Q: What surface of the target does this binder cover?

A: A mostly helical patch of cytokinin riboside 5'-monophosphate phosphoribohydrolase from Bacteroidota, where hydrophobic side chains lie among positively charged ones. The design is a 70-residue minibinder. All structures and binding changes here are computed by a model, not measured.

Q: The target sequence is: MNVLMEFIHGFRRLHFVGPCVTFFGSARFEENHPIYHSTRALAGAVAELGFTVMTGGGAGLMEAANRGAKDVGGRSVGCNISLPSPQAVNRYLDKWVTIRYFFIRKTLLIKYSFAFIVLPGGFGTLDEFFEAVTLTQTKKILQFPIIIFDRAFHEELLRHLDHMIEAGTISREDLELIVVADEIPVIIDFLRRQSIEKFLLQPEVKRLPRQWLFEKA

The starting binder is: MKTFLEDLEEFLENSSSEKVAVFLAWALDVLVKVEGVDEDISDEELIKRFAKYMDENPELYEEFLAIGKQ

Structure prediction before any mutation:
Amino acid sequence: MNVLMEFIHGFRRLHFVGPCVTFFGSARFEENHPIYHSTRALAGAVAELGFTVMTGGGAGLMEAANRGAKDVGGRSVGCNISLPSPQAVNRYLDKWVTIRYFFIRKTLLIKYSFAFIVLPGGFGTLDEFFEAVTLTQTKKILQFPIIIFDRAFHEELLRHLDHMIEAGTISREDLELIVVADEIPVIIDFLRRQSIEKFLLQPEVKRLPRQWLFEKA
Amino acid sequence: MKTFLEDLEEFLENSSSEKVAVFLAWALDVLVKVEGVDEDISDEELIKRFAKYMDENPELYEEFLAIGKQ
């Protein structure tokens, strides 16, 4: 019952916020850092497309993304995880939920995310990245783009992925849905093309994201 | 004599987190059809309505049971 109650709570908080683009990144960058500014601008542009900006709800680049959505009057949400250490949610969330069970959080994020954007971060960010890559490639039924923002920060990760291909532990096809980009217009154009393709392939997703408001029907 | 809630409780107690995640992903598509899902009702009331909806829809109930047989 605890699993079911938490799932229902998460469903009710998140289902009606519209399709999301989810940002993963460090909790440690301050607002005067260049990557904070870039993240804030990127998330604003994503929100202008009509997507809800979702994060883990924490500080740093998660805050920058949520703030960027608010800068343009967009929707901003958090799907936080309950950890032994206290965690404050950032002040730029319209709604948020805190989940105890990692598999519930994963289910909600996958269901409600149109794409993932991977920002500079630590172990938690990489955990989310590799989980998404694994799910995308083993499911086959999802076209779930994973965008790595800031090539320079992720250079060693990208080299390691190439090494895994060379060693044969993954294939080049396993990385097909990963996009590396530093320019906001490139990312926005990619997301726009993906949303058009999704509408053509899945007619039941005809409604524009922004018509999913925080209102009750 | 079993109801959906009784079967669901057994499923949640006896299943791996992976199998439960499959059910939860499936349930998201069902929950949107439950009467009052977008109303200001309690989570407990929504669960009762979900259970009633499942008890009244044999095809959906069989889909749920098939998840448990994986």

Is predicted binding lower or higher after the binder change L28E?

A: Lower. In the binder's second helix, L28 rests against target F7, F11, K111 and Y112. Glutamate makes a salt bridge to K111 and hydrogen bonds to target H15 and Y112, but it loses F7 and the binder shifts. The polar bonds apparently do not repay the loss of hydrophobic packing, and the starting design remains the current lead.

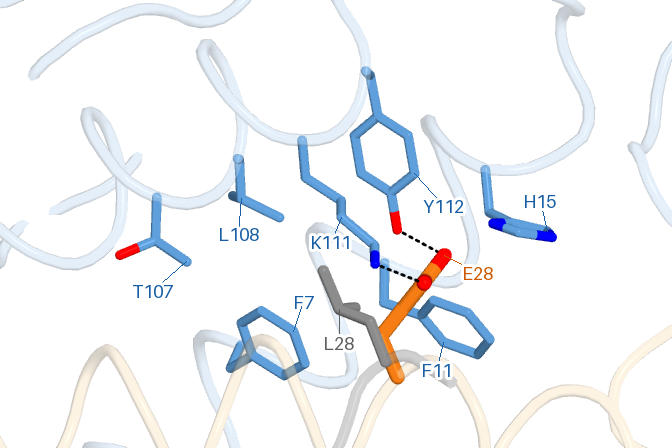
Binder change L28E, with the old side chain gray, the new one orange, and target residues including F7, F11, K111 and Y112 blue. Dashes in these pictures mark polar contacts in a single prediction; the discussion ignores those that don't recur across predictions.

Q: Compared with the current lead, does the V20P and L46D mutant have better predicted binding?

A: No, it declines sharply. Binder V20, in helix 2, touches target F103, and binder L46, in helix 3, lies against target R12. The mutant cannot be placed reliably, so its contacts are unknown. Proline may disturb the helix, or aspartate may be a poor substitute for leucine's packing.

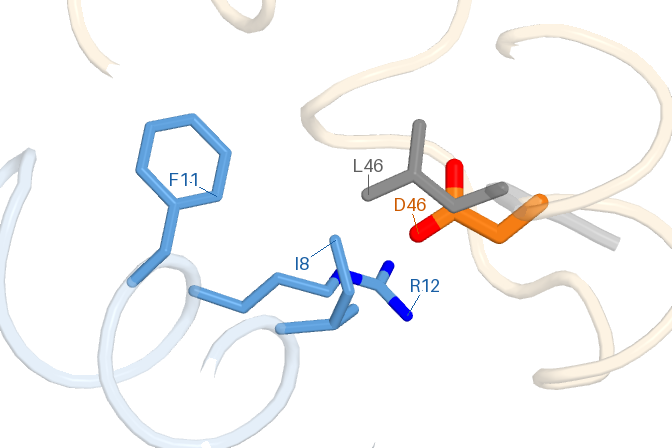
L46D overlaid on the earlier design's pose, near target I8, F11 and R12.

Q: Is L24K with V32I predicted to strengthen or weaken binding?

A: To weaken it greatly. Both sit in binder helix 2, where L24 meets target F7 and F103, and V32 meets target F11 and H15. No dependable bound arrangement emerges. Burying a charge between two phenylalanines is a plausible cost, though the changes are not separated.

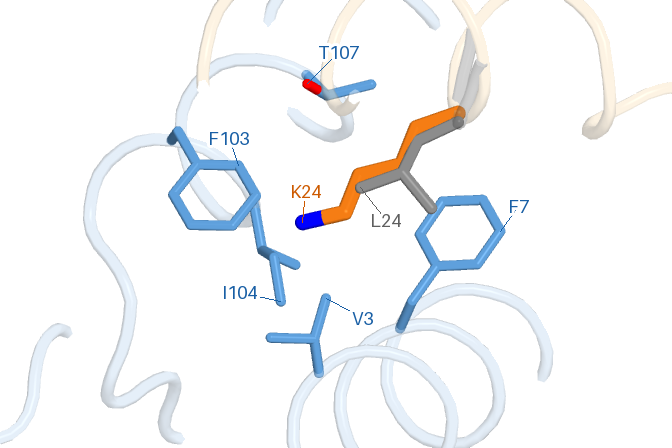
L24K overlaid on the earlier design's pose, near target F7, F103 and I104.

Q: After S17E and V32P, is modelled binding lower or higher?

A: Much higher, and this mutant becomes the current lead. Both helix 2 positions keep their partners: target F103 for residue 17, and target F11 and H15 for residue 32. Elsewhere, binder E18 gains a salt bridge to target K140, and binder L28 reaches target L108. The pair may seat the helix better, but neither change can take the credit alone.

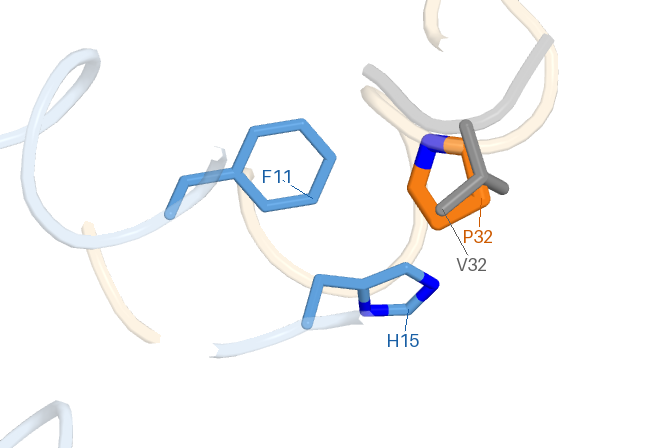
V32P beside target F11 and H15.

Q: Does A25S improve predicted binding over the current lead?

A: Yes, it improves, and the change is kept. In helix 2, binder A25 only grazes target T107, while serine grazes both T107 and K111. A small hydroxyl group may suit these polar neighbours, but such faint contacts do not really explain the gain.

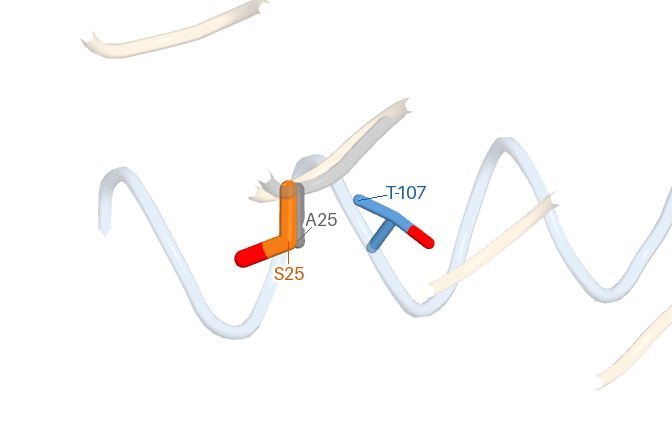
A25S beside target T107.

Q: Is L31Y with D43Y expected to strengthen or weaken binding?

A: To weaken it severely. Binder L31, in helix 2, nestles against target F7, I8 and F11, while binder D43, in helix 3, touches I8 and forms a salt bridge with target R12. The mutant has no trustworthy placement. Tyrosine may be too bulky at 31, and it removes the charge at 43, so either could contribute.

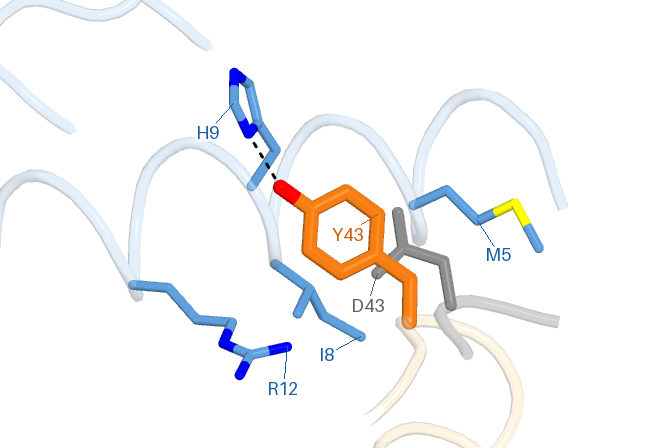
D43Y near target M5, I8, H9 and R12.

Q: Is predicted binding lower or higher after A21T?

A: Neither; it is essentially the same. Alanine and threonine at this helix 2 position both just brush target F103 and T107, so the larger side chain adds no evident packing. The current lead stands.

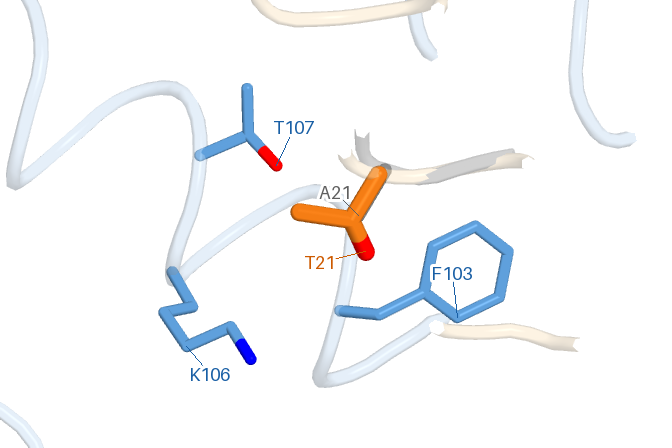
A21T near target F103, K106 and T107.

Q: Does V20I with S25N improve computed binding over the current lead?

A: No, it is on a par, and neither change is kept. Isoleucine at binder position 20 leans on target F103 as valine does, and asparagine at 25 stays at the fringe of target T107 and K111. Both side chains are bigger, but neither finds a new partner.

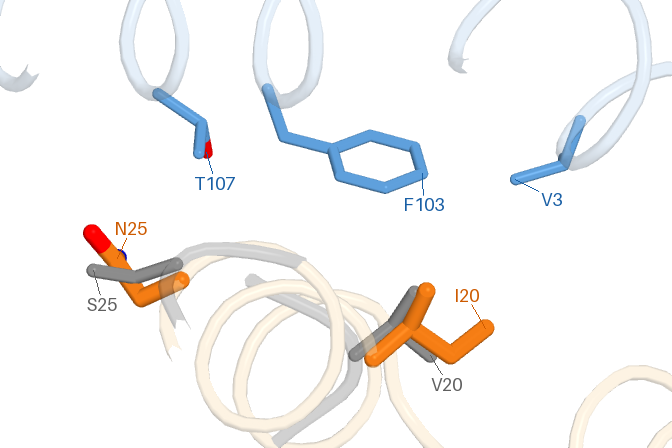
V20I and S25N near target V3, F103 and T107.

Q: Is the L24M and D43Y mutant predicted to strengthen or weaken binding?

A: To weaken it. Methionine at binder position 24 keeps target F7 and F103 and adds V3 and I104. Tyrosine at 43 spreads over target M5, I8, H9 and R12, with a hydrogen bond to H9. However, the salt bridge to R12 is gone, and binder E44 loses touch with M5. The lost charge pair may outweigh the wider contact, or flexible methionine may fit less well than leucine.

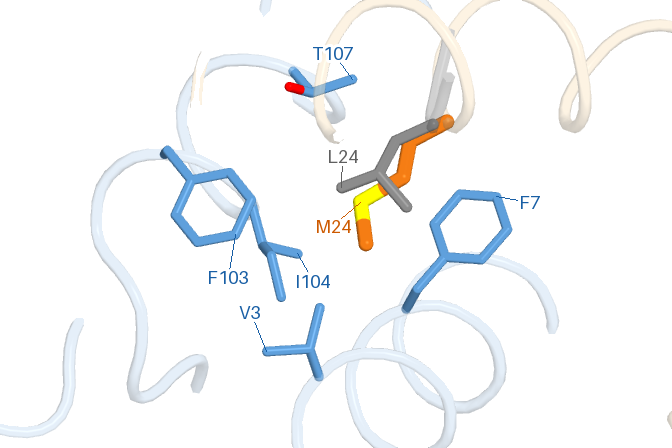
L24M among target V3, F7, F103 and I104.

Q: With V20I alone, is modelled binding lower or higher?

A: Neither; it stays about level. Both branched hydrophobic side chains rest on target F103, and the extra carbon seems to bring nothing. The current lead keeps valine.

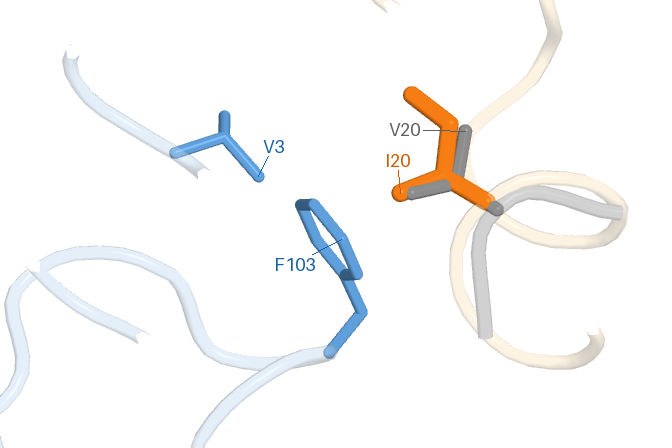
V20I near target V3 and F103.

Q: Against the current lead, does A21T with D38S have better predicted binding?

A: Yes, it improves, and both changes are carried forward. Binder T21 still only skims target F103 and T107. In a binder loop, D38 lies against target F16, whereas serine makes just glancing contact with target R12 and F16. The gains appear elsewhere: binder E39 forms a salt bridge with target K95, binder D43 a hydrogen bond with target H9, and binder L24 a contact with target I104. Since A21T alone is neutral, D38S is the likely cause, alone or together with T21. A smaller, uncharged residue may let the loop settle more favorably.

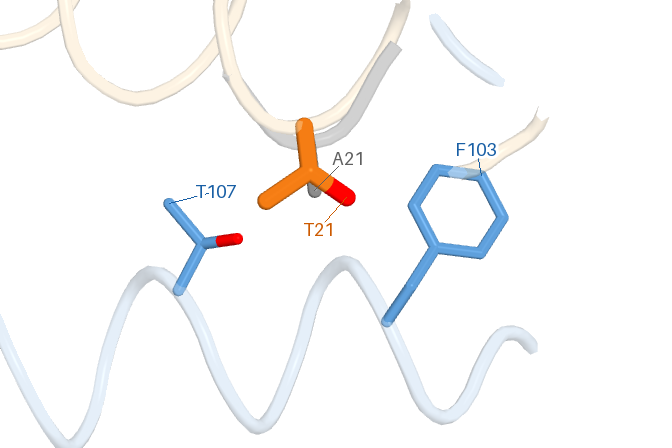
A21T beside target F103 and T107.

Q: Is E18H with L28G expected to strengthen or weaken binding?

A: To weaken it greatly. Histidine at binder position 18, in helix 2, trades the salt bridge with target K140 for a hydrogen bond and packing. Glycine at 28 has no side chain to fill leucine's place among target F7, F11, L108 and K111. Some contacts form elsewhere, but binder L8 loses target L4, and binder L24 loses target F103 and I104. A hollow in the middle of the interface probably costs a good deal, though the lost charge pair may add to it.

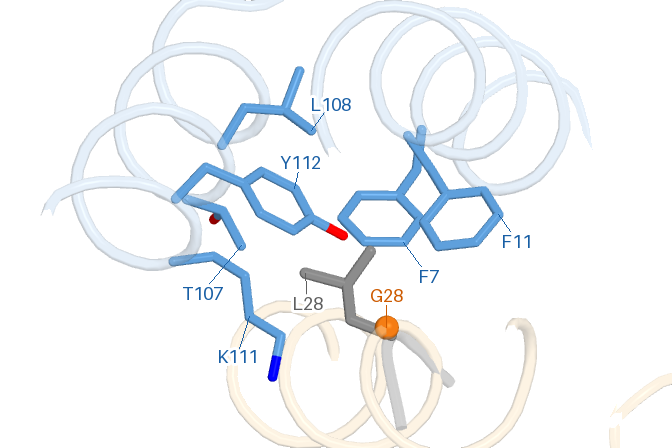
L28G among target F7, F11, L108, K111 and Y112.

Q: After L12F and S38D, is predicted binding lower or higher?

A: Lower. In binder helix 1, L12 hardly reaches target V3 and L4, while phenylalanine sits against both. Aspartate at 38 returns to target F16, and the links from binder E39 to target K95 and from binder D43 to target H9 disappear. Those links arrive and leave with S38, which suggests that the serine matters, although a cost from F12 cannot be excluded.

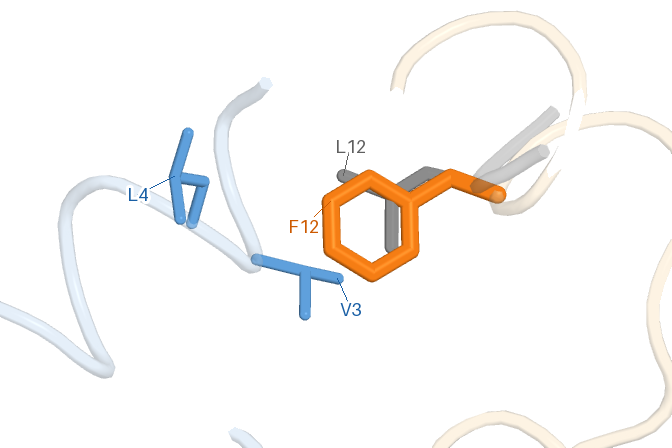
L12F beside target V3 and L4.

Q: Does the L24K and L65K mutant improve modelled binding over the current lead?

A: No, it falls steeply. Lysine at binder position 24 still lies along target F7 and F103 and hydrogen bonds to target T107, but it loses I104. Binder E17 and V20 also come away from F103, and binder L28 from target L108. Position 65, in helix 4, has no lasting contact with the target as either residue. That points to L24K, as does the large drop in both mutants carrying it, but it is never tested alone.

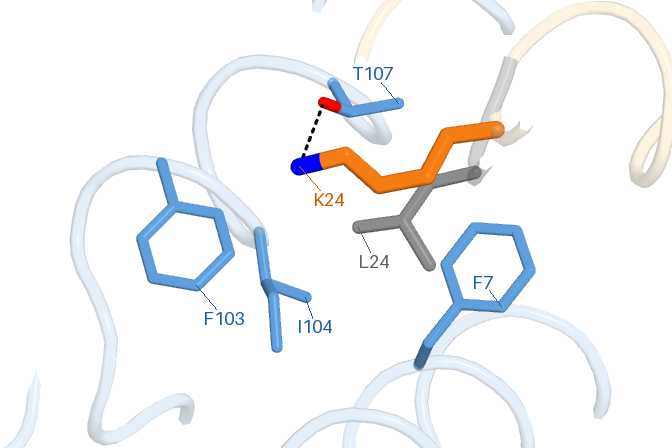
L24K among target F7, F103, I104 and T107.

Q: Is L12I with P32I predicted to strengthen or weaken binding?

A: To weaken it. Isoleucine at binder position 12 makes firmer contact with target V3, and isoleucine at 32 meets target F11 and H15 just as proline does. Binder L28, however, loses target L108, a contact also missing from the starting design with valine at 32. Proline may shape the helix so that L28 sits better, though the two changes are not separated.

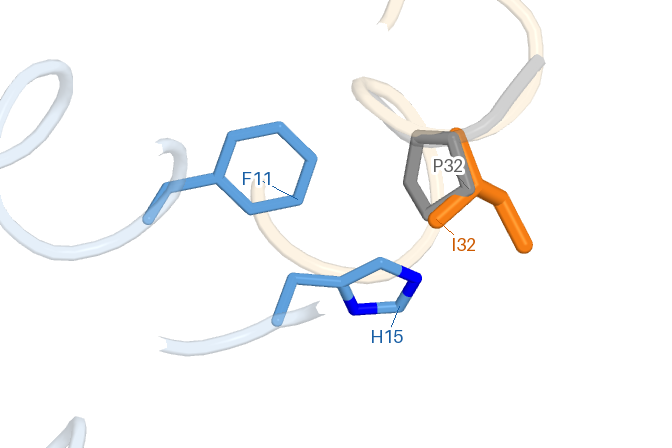
P32I beside target F11 and H15.

Q: Which design comes out best overall?

A: The one carrying S17E, A21T, A25S, V32P and D38S. Its predicted binding is far better than that of the start, and its interface is modelled with confidence.

Its sequence is: MKTFLEDLEEFLENSSEEKVTVFLSWALDVLPKVEGVSEDISDEELIKRFAKYMDENPELYEEFLAIGKQ

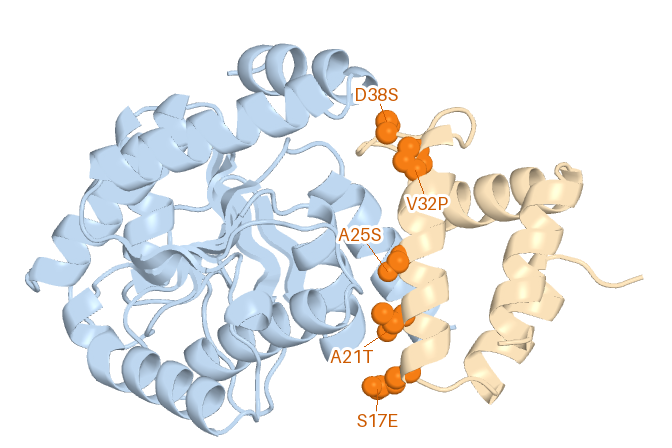
The whole final complex, with the target pale blue, the binder pale orange, and the side chains that differ from the start as orange spheres.

Q: What does this target want from a binder?

A: The predictions favor a hydrophobic centre, with binder L24, L28 and L31 covering target F7, I8, F11, F103, I104 and L108. Binder L8, L46 and I47 extend that packing along the target's first helix, and either valine or isoleucine serves at 20. Around the centre, acidic side chains meet the target's positive charges: binder E18 with target K140, D29 with K111, E39 with K95, and D43 with R12. The predictions also favor serine over alanine at 25, probably serine over aspartate at 38, and proline at 32 together with glutamate at 17.

They argue against glutamate at 28 and, less certainly because those changes come in pairs, against lysine at 24, glycine at 28, proline at 20, aspartate at 46 and tyrosine at 31 or 43. Extra contacts do not improve predicted binding here when they come at the expense of the central packing or the surrounding salt bridges.